# Editing an antibody Fv against a DUF2141 domain-containing protein

Target, a DUF2141 domain-containing protein: MGLGAGLALPARAASLQLNFPDLKPVGQIAWAIHSDAAAWARRGPPLRSGVARVGSPVVVDLPAGQYGVMAYHDRNSDLKLNTLPIGLPTEPYGFSNNSRGRFGPPSWEAARFTLPAEGLQQSIRLR

Starting Fv, with heavy (HC) and light (LC) chains each numbered sequentially: VH: QVQLVQSGAEVKKPGSSVKVSCKASGGENDIHLAIWVRQAPGQGLEWMGRIITESGTTNYAQKFQGRVTITADKSTTTAYMELSSLRSEDTAVYYCARDVVTPFFSGLLDWGQGTLVTVSS VL: DIQMTQSPSTLSASVGDRVTITCRASQSISSDLAWYQQKPGKAPKLLIYKANGLQSGVPSRFSGSGSGTEFTLTISSLQPDDFATYYCQQYYSTRLTFGQGTKLEIK

Predicted complex (target, then binder):
């Protein structure tokens, strides 16, 4: 019989690195991470969000699990995804797995990916 | 879920300055977009300005241009608002908030508890 | 700056009433409008984003509508917890502005 008082292991965050390649070095990247399929579908608030310099990776520590990413190249630094009157974006944008939707984000199933405990890097092209 | 904790209440004399802090803690501990809003007693909400913490880029309400300075320290996950040349009408509760922006969402999801600044002789 | 004008400034109502608060923008803001609820001594709380999107945890009796220059917040059946001050806020411009507020009081 071993001594029973094991320490609880601390929850380990896994490192997610996001890269946004091949962009003009103007403006900034606005990014968001969801972990909730319903919030993704209803276009609600993300789990995490932020702003990054063009050319800099985004590194976020998260529990291992399922995630989806959306981002846009905020070329004029107004923190808005500029659109035509009918709602179609005029700034480059993209989603995890380089997935695309017809009008809005792709389905959660298309965009979701697994962040394993050892971490993950994903490159997302904004078009 | 982030928690925003602001510095304590202050009493100031006219003509002086005040610097209020807003520290992020809890779940996400990084503030990418911080805004400051004030509310005078019995009055409405008044936006003062915003900082993008990565670049240090600020945007101020015209009313406060020249008197307000918003800064951030990424290493401590803290944003600051300094208001100079204080007057009695600057007596208010000062709030920080985390602005969250995506292509489909914008909103002030997390707010600090507020800091009462009283300006009196 | 874009001016946001709310009406009424004060509204008296009873539990169970349907109430409507309006917000007018001095220029078109598309649908870039949020609604906040504030109770005395507390920070504001987001209710509605993008004119009509209901924030998580907000009761379904709250709804928003409108676009351009005219927006409404509706509470379909007023509850005791809903007596508060309500603010609209535009985020169309990089210089954000709030409406002056509508105080909803018990009749």
């Amino acid at each position: 019989m071993g001594l029973g008082a094991g320490l609880a292991l601390p929850a380990r965050a896994a490192s997610l690195q996001l890269n946004f390649p091949d962009l003009k070095p103007v403006g900034q990247i606005a990014w968001a991470i969801h972990s909730d399929a319903a919030a993704w579908a209803r276009r609600g608030p993300p789990l995490r969000s932020g702003v990054a310099r063009v050319g800099s990776p985004v590194v976020v520590d998260l529990p291992a699990g399922q995630y989806g990413v959306m981002a846009y190249h905020d070329r004029n630094s107004d923190l808005k995804l500029n659109t035509l009157p009918i709602g179609l974006p005029t700034e480059p944008y993209g989603f995890s797995n380089n997935s695309r939707g017809r009008f809005g984000p792709p389905s959660w199933e298309a965009a979701r990916f697994t962040l394993p405990a050892e971490g993950l890097q994903q490159s997302i092209r904004l078009r | 879920q982030v928690q925003l904790v602001q510095s304590g209440a202050e009493v100031k004399k006219p003509g002086s300055s005040v610097k209020v802090s807003c520290k992020a803690s809890g779940g996400e501990n990084d503030i990418h977009l911080a805004i400051w809003v004030r509310q005078a007693p019995g009055q409405g909400l008044e936006w003062m300005g915003r900082i993008i913490t990565e670049s240090g880029t600020t945007n101020y309400a015209q009313k406060f241009q020249g008197r307000v300075t918003i800064t951030a320290d990424k290493s401590t996950t803290t944003a600051y608002m300094e208001l100079s040349s204080l007057r009695s009408e600057d007596t208010a509760v000062y709030y920080c908030a985390r602005d969250v922006v995506t292509p489909f969402f914008s909103g002030l999801l997390d707010w600090g508890q507020g800091t009462l600044v009283t300006v009196s002789s | 700056d874009i001016q946001m004008t709310q009406s009424p400034s004060t509204l008296s109502a009873s539990v169970g009433d349907r109430v409507t608060i309006t917000c007018r923008a001095s220029q078109s803001i598309s649908s870039d409008l949020a609604w906040y609820q504030q109770k005395p001594g507390k920070a504001p709380k987001l209710l509605i984003y993008k004119a009509n999107g209901l924030q998580s945890g907000v009761p379904s009796r709250f709804s928003g509508s409108g676009s351009g220059t005219e927006f409404t917040l509706t509470i379909s059946s007023l509850q005791p917890d809903d007596f508060a001050t309500y603010y609209c806020q535009q985020y169309y411009s990089t210089r954000l502005t709030f409406g002056q507020g509508t105080k909803l009081e018990i009749k």

None of these antibodies was made or assayed; all structures and effects on binding are predictions.

## Step 1: HC 33 and LC 49

Together, HC Leu33Phe and LC Tyr49Gln were predicted to impair binding severely, and both were discarded. In the starting design, HC Leu33 of CDR-H1 rested on target Val51 and Leu79, and the framework residue LC Tyr49 lay against target Gly44. The edited antibody could not be placed reliably on the target, so its contacts could not be read, nor either edit singled out.

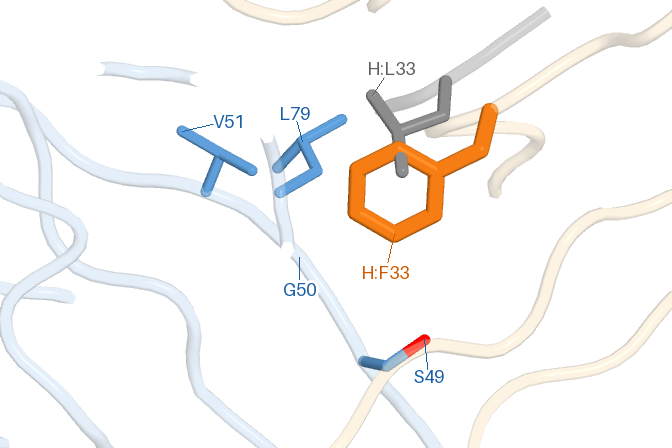
HC Leu33Phe near target Val51 and Leu79, with the old side chain gray, the new one orange and target residues blue. Each close-up shows one of several predicted models, with close polar atoms joined by dashes; the text counts only contacts that most of the models share.

## Step 2: HC 54

HC Glu54Val, in CDR-H2, was predicted to improve binding. The glutamate had formed a salt bridge with target Arg53. Valine instead packed against target Val51 and Arg53, and its backbone hydrogen-bonded to that arginine. Exposed salt bridges compete with water, so close nonpolar packing may have been worth more here. This became the best design so far.

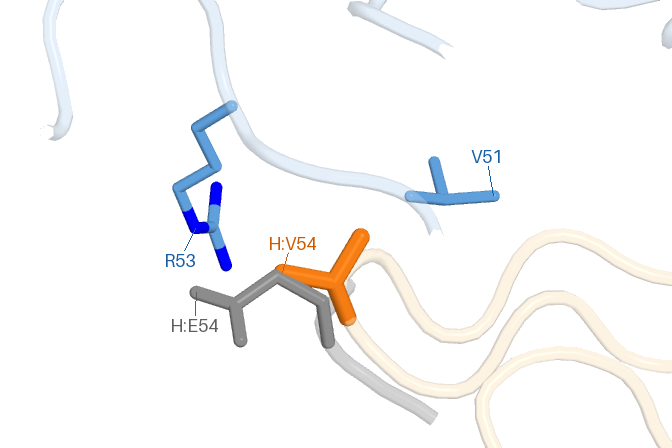
HC Glu54Val with target Val51 and Arg53.

## Step 3: HC 32

The CDR-H1 edit HC His32Pro was predicted to be harmful and was dropped. Both residues packed against target Gly50, but only histidine hydrogen-bonded to the backbone of target Val51. Proline cannot donate a hydrogen bond and restricts its own backbone, either of which could explain the loss.

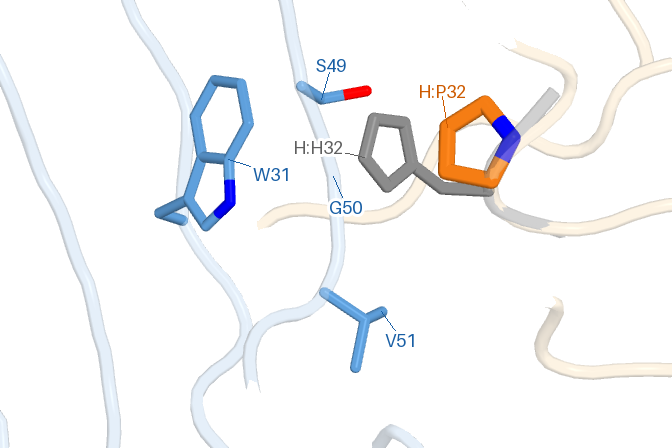
HC His32Pro beside target Ser49, Gly50 and Val51.

## Step 4: LC 96

With LC Leu96Tyr, in CDR-L3, the prediction was for impaired binding. Neither side chain touched the target consistently, yet HC Leu33 lost its contact with target Val51, and HC Arg50 its contact with target Leu79. The larger ring may have disturbed the heavy chain indirectly. The best design so far was unchanged.

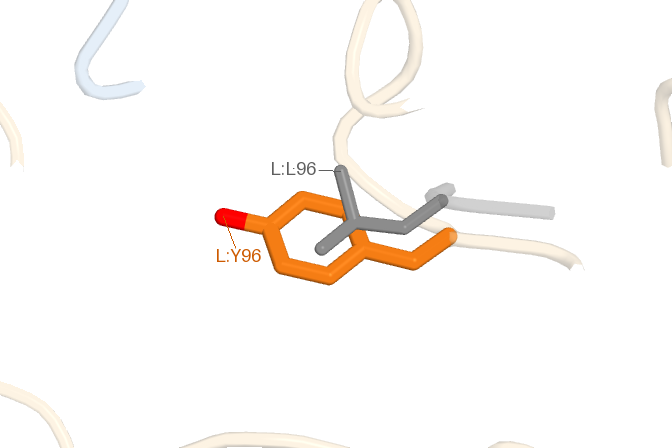
LC Leu96Tyr, with no target residue close enough to be drawn.

## Step 5: HC 57, HC 103 and LC 96

The combination of HC Thr57Ile, HC Pro103Ile and LC Leu96Tyr was predicted to be helpful, and all three were carried forward. In CDR-H3, HC Pro103 had touched target Met70 and Tyr72; isoleucine also reached Ala71, Leu81 and Phe95. HC Ile57, in CDR-H2, only grazed target Ser77, and LC Tyr96 still made no lasting contact. Fuller coverage of a hydrophobic patch seemed the likeliest explanation, especially as the LC edit had been unfavorable alone, but HC Pro103Ile was not tried separately.

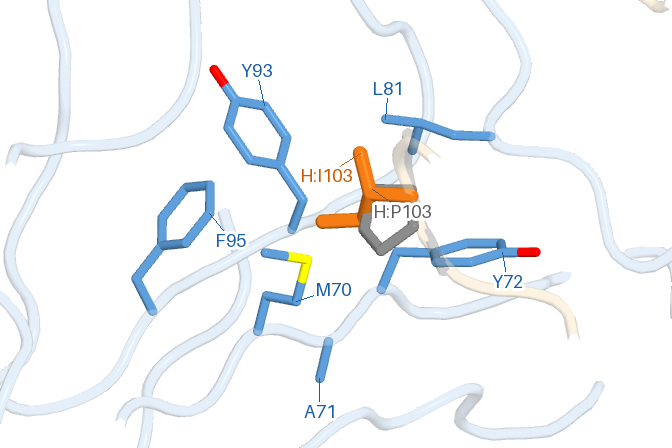
HC Pro103Ile among target Met70, Ala71, Tyr72, Leu81 and Phe95.

## Step 6: HC 29

HC Asn29Asp, in CDR-H1, was predicted to be harmless but no improvement, and was not kept. Asparagine had brushed target Leu47 and Arg48. Aspartate settled against that arginine, while neighboring HC Glu28 lost its salt bridge to it. One interaction apparently offset the other.

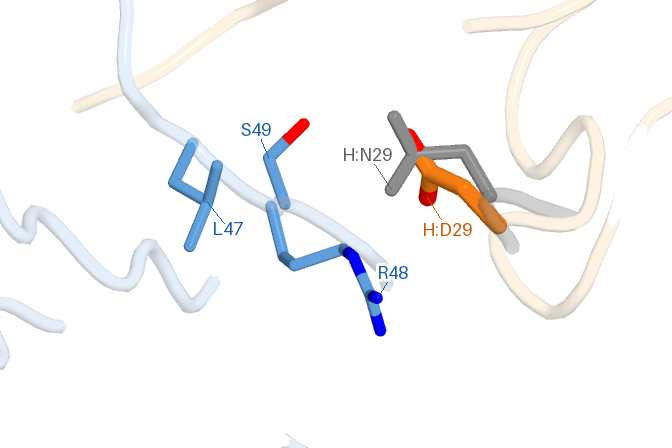
HC Asn29Asp near target Leu47 and Arg48.

## Step 7: HC 103 and HC 104

Predicted binding was greatly impaired by HC Ile103Val with HC Phe104Leu, and neither was retained. Valine kept target Met70 and Leu81 but lost Ala71, Tyr72 and Phe95. HC Phe104 had spanned target Arg43, Met70, Phe95 and Pro105, whereas leucine reached only Arg43. Shrinking both CDR-H3 side chains probably left the hydrophobic patch underfilled.

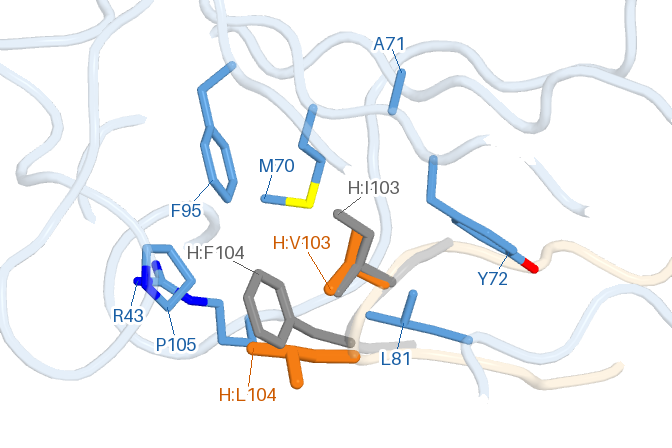
HC Ile103Val and HC Phe104Leu with target Arg43, Met70, Tyr72, Leu81, Phe95 and Pro105.

## Step 8: HC 100, HC 103 and LC 49

HC Val100Met, HC Ile103Leu and LC Tyr49Ile were jointly predicted to be very harmful, and all were rejected. HC Met100 touched target Pro46, as valine had. HC Leu103 covered much the same patch as isoleucine, exchanging target Ala71 for Tyr93. LC Tyr49 had hydrogen-bonded to the backbone of target Arg42 and packed against Arg43 and Gly44, but its replacement merely skimmed Arg43. Losing the ring and hydroxyl was a plausible cause, although HC Leu33 and HC Ile52 also parted from target Val51.

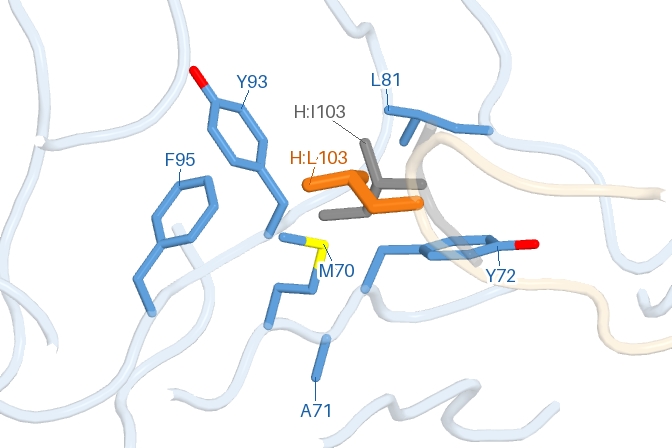
HC Ile103Leu with target Met70, Ala71, Tyr72, Tyr93 and Phe95.

## Step 9: HC 33 and HC 52

Swapping isomers, through HC Leu33Ile and HC Ile52Leu, was predicted to impair binding. Both positions kept target Leu79 but lost Val51, and HC 52, in CDR-H2, also lost target Gln28. Since size and hydrophobicity scarcely changed, the position of the side-chain branch appeared to matter. The original pair stayed.

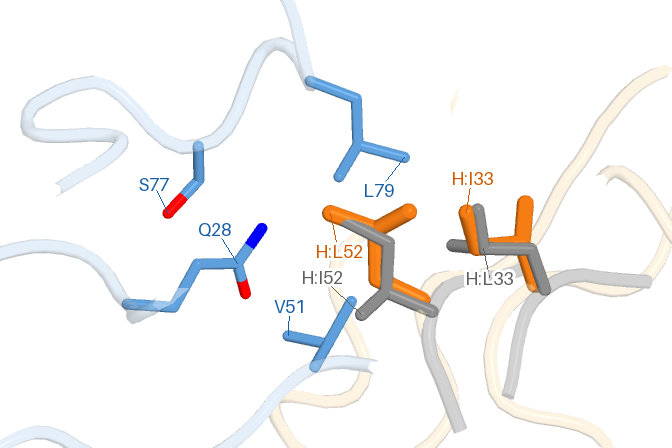
HC Ile52Leu and HC Leu33Ile near target Gln28, Val51 and Leu79.

## Step 10: HC 54 and HC 105

HC Val54Ile and HC Phe105Tyr were predicted to be harmful as a pair and were set aside. HC Ile54 kept valine's contacts and added target Ala52, while HC Tyr105, in CDR-H3, lay on target Gly44 and Pro45 as phenylalanine had. The losses were elsewhere: HC Leu33 left target Val51, HC Val101 left target Leu79, and LC Asp32 lost its salt bridge with target Lys80. The added bulk may have shifted the fit.

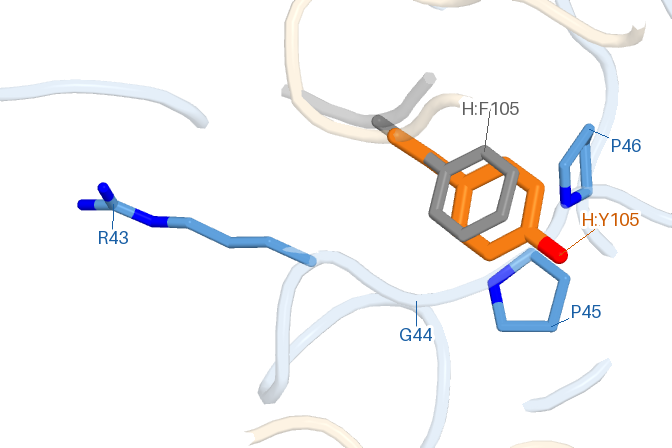
HC Phe105Tyr beside target Gly44 and Pro45.

## Step 11: HC 30 and HC 104

Making HC Asp30Arg and HC Phe104Tyr together was predicted to improve binding, giving a new best design so far. HC 30, in CDR-H1, had no persistent target contact with either charge. HC Tyr104 met the same target residues as phenylalanine: Arg43, Met70, Phe95 and Pro105. The contacts did not explain the gain.

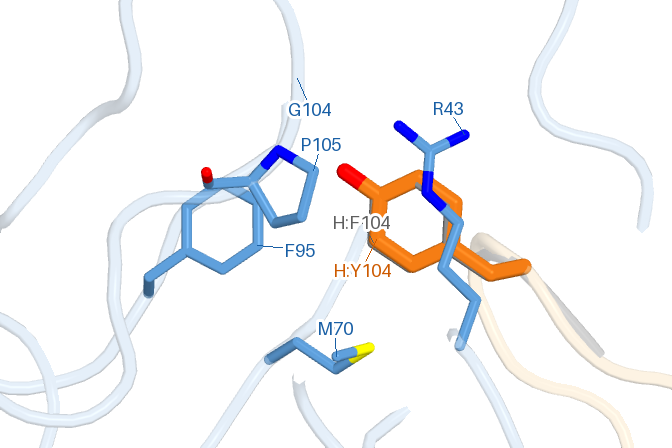
HC Phe104Tyr with target Arg43, Met70, Phe95 and Pro105.

## Step 12: HC 57 and HC 104

HC Ile57Leu with HC Tyr104Trp left predicted binding essentially unchanged, and neither was adopted. HC 57 remained at the fringe, near target Ser77. Tryptophan gave up target Phe95 but gained Trp40 and a hydrogen bond to the Gly44 backbone. The site thus seemed to accept a larger aromatic ring without rewarding it.

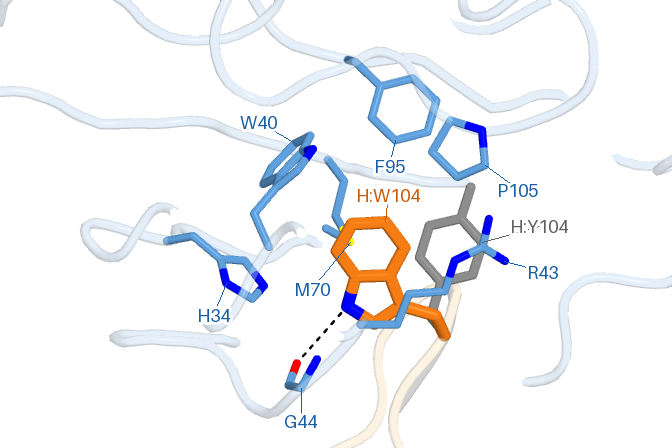
HC Tyr104Trp among target Trp40, Arg43, Gly44, Met70 and Phe95.

## Step 13: HC 50 and HC 102

For HC Arg50Val plus HC Thr102Ile, the predicted harm was large, and both were abandoned. HC Arg50, in CDR-H2, had packed against target Leu79, which valine did not reach. HC 102, in CDR-H3, moved from target Ala32 and Pro46 to Ala30, Ser49, Gly50, Val51 and Leu79. The antibody bound in a different modelled orientation, so these extra contacts probably reflected displacement rather than a better fit.

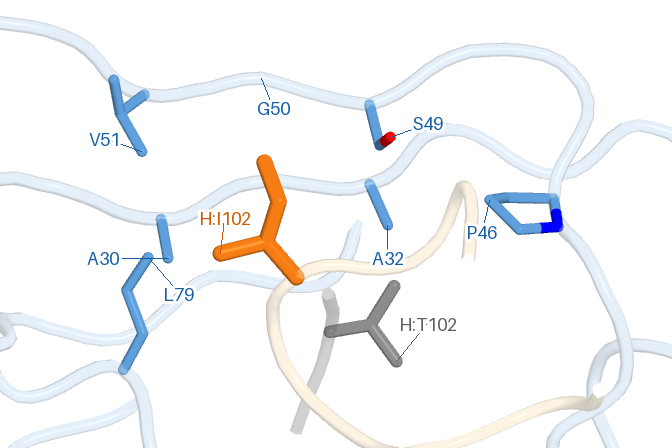
HC Thr102Ile with target Ala30, Ala32, Pro46, Val51 and Leu79.

## Step 14: HC 55 and LC 55

HC Ser55Arg and LC Gln55Leu together were predicted to be helpful, and both were kept. In CDR-H2, serine had only skirted target Gln28 and Arg53. Arginine packed against both and hydrogen-bonded to target Gln28, Ser77 and the Gly27 backbone, which may have offset repulsion from Arg53. In CDR-L2, leucine turned a glancing contact with target Pro45 into nonpolar packing. LC Tyr49 left that proline for target Arg43, and both it and the LC Leu54 backbone formed hydrogen bonds with target Arg42. Either edit, or both, could have supplied the gain.

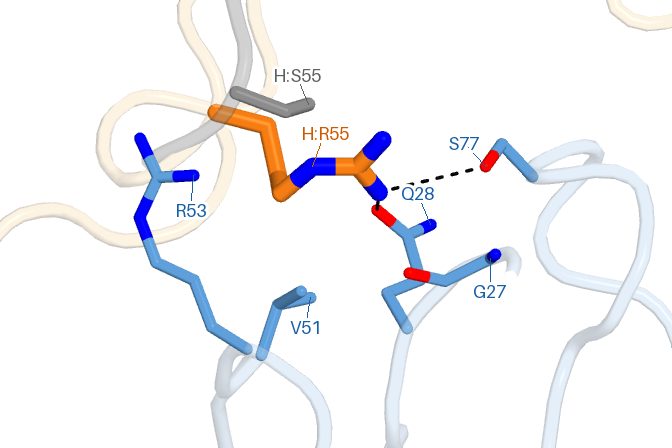
HC Ser55Arg with target Gly27, Gln28, Arg53 and Ser77.

## The resulting design

The best design overall came from step 14: VH: QVQLVQSGAEVKKPGSSVKVSCKASGGENRIHLAIWVRQAPGQGLEWMGRIITVRGITNYAQKFQGRVTITADKSTTTAYMELSSLRSEDTAVYYCARDVVTIYFSGLLDWGQGTLVTVSS VL: DIQMTQSPSTLSASVGDRVTITCRASQSISSDLAWYQQKPGKAPKLLIYKANGLLSGVPSRFSGSGSGTEFTLTISSLQPDDFATYYCQQYYSTRYTFGQGTKLEIK

It carried HC Asp30Arg, Glu54Val, Ser55Arg, Thr57Ile, Pro103Ile and Phe104Tyr, with LC Gln55Leu and Leu96Tyr. Its interface was modelled with confidence, and it was predicted to bind far better than the starting Fv.

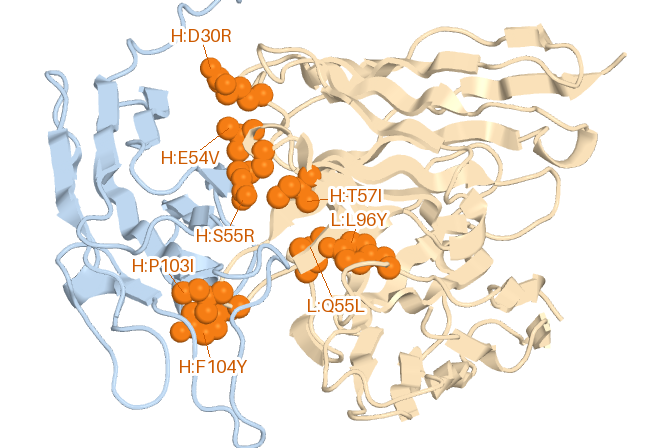
The final complex, with the target pale blue, the binder pale orange and side chains that differ from the start as orange spheres.

## What the target asks of a binder

The predictions favored filling the patch around target Met70, Tyr72 and Phe95 with isoleucine at HC 103 and an aromatic ring at HC 104. Around target Val51 and Leu79, they favored HC Leu33, Ile52 and Val54, supported by hydrogen bonding from HC His32 and packing from HC Arg50. The target loop from Arg42 to Pro46 suited the rings of LC Tyr49 and HC Phe105, alongside LC Leu55 and the compact HC Thr102. At the polar edges, the preferred design had a long hydrogen-bond donor at HC 55, and the acids HC Glu28 and LC Asp32 opposite target Arg48 and Lys80.

The predictions disfavored proline at HC 32. They also argued, though only through combined edits, against shrinking HC 103 and 104, removing the ring at LC 49, reshaping HC 33 and 52, enlarging HC 54 and 105, or placing branched hydrophobic residues at HC 50 and 102.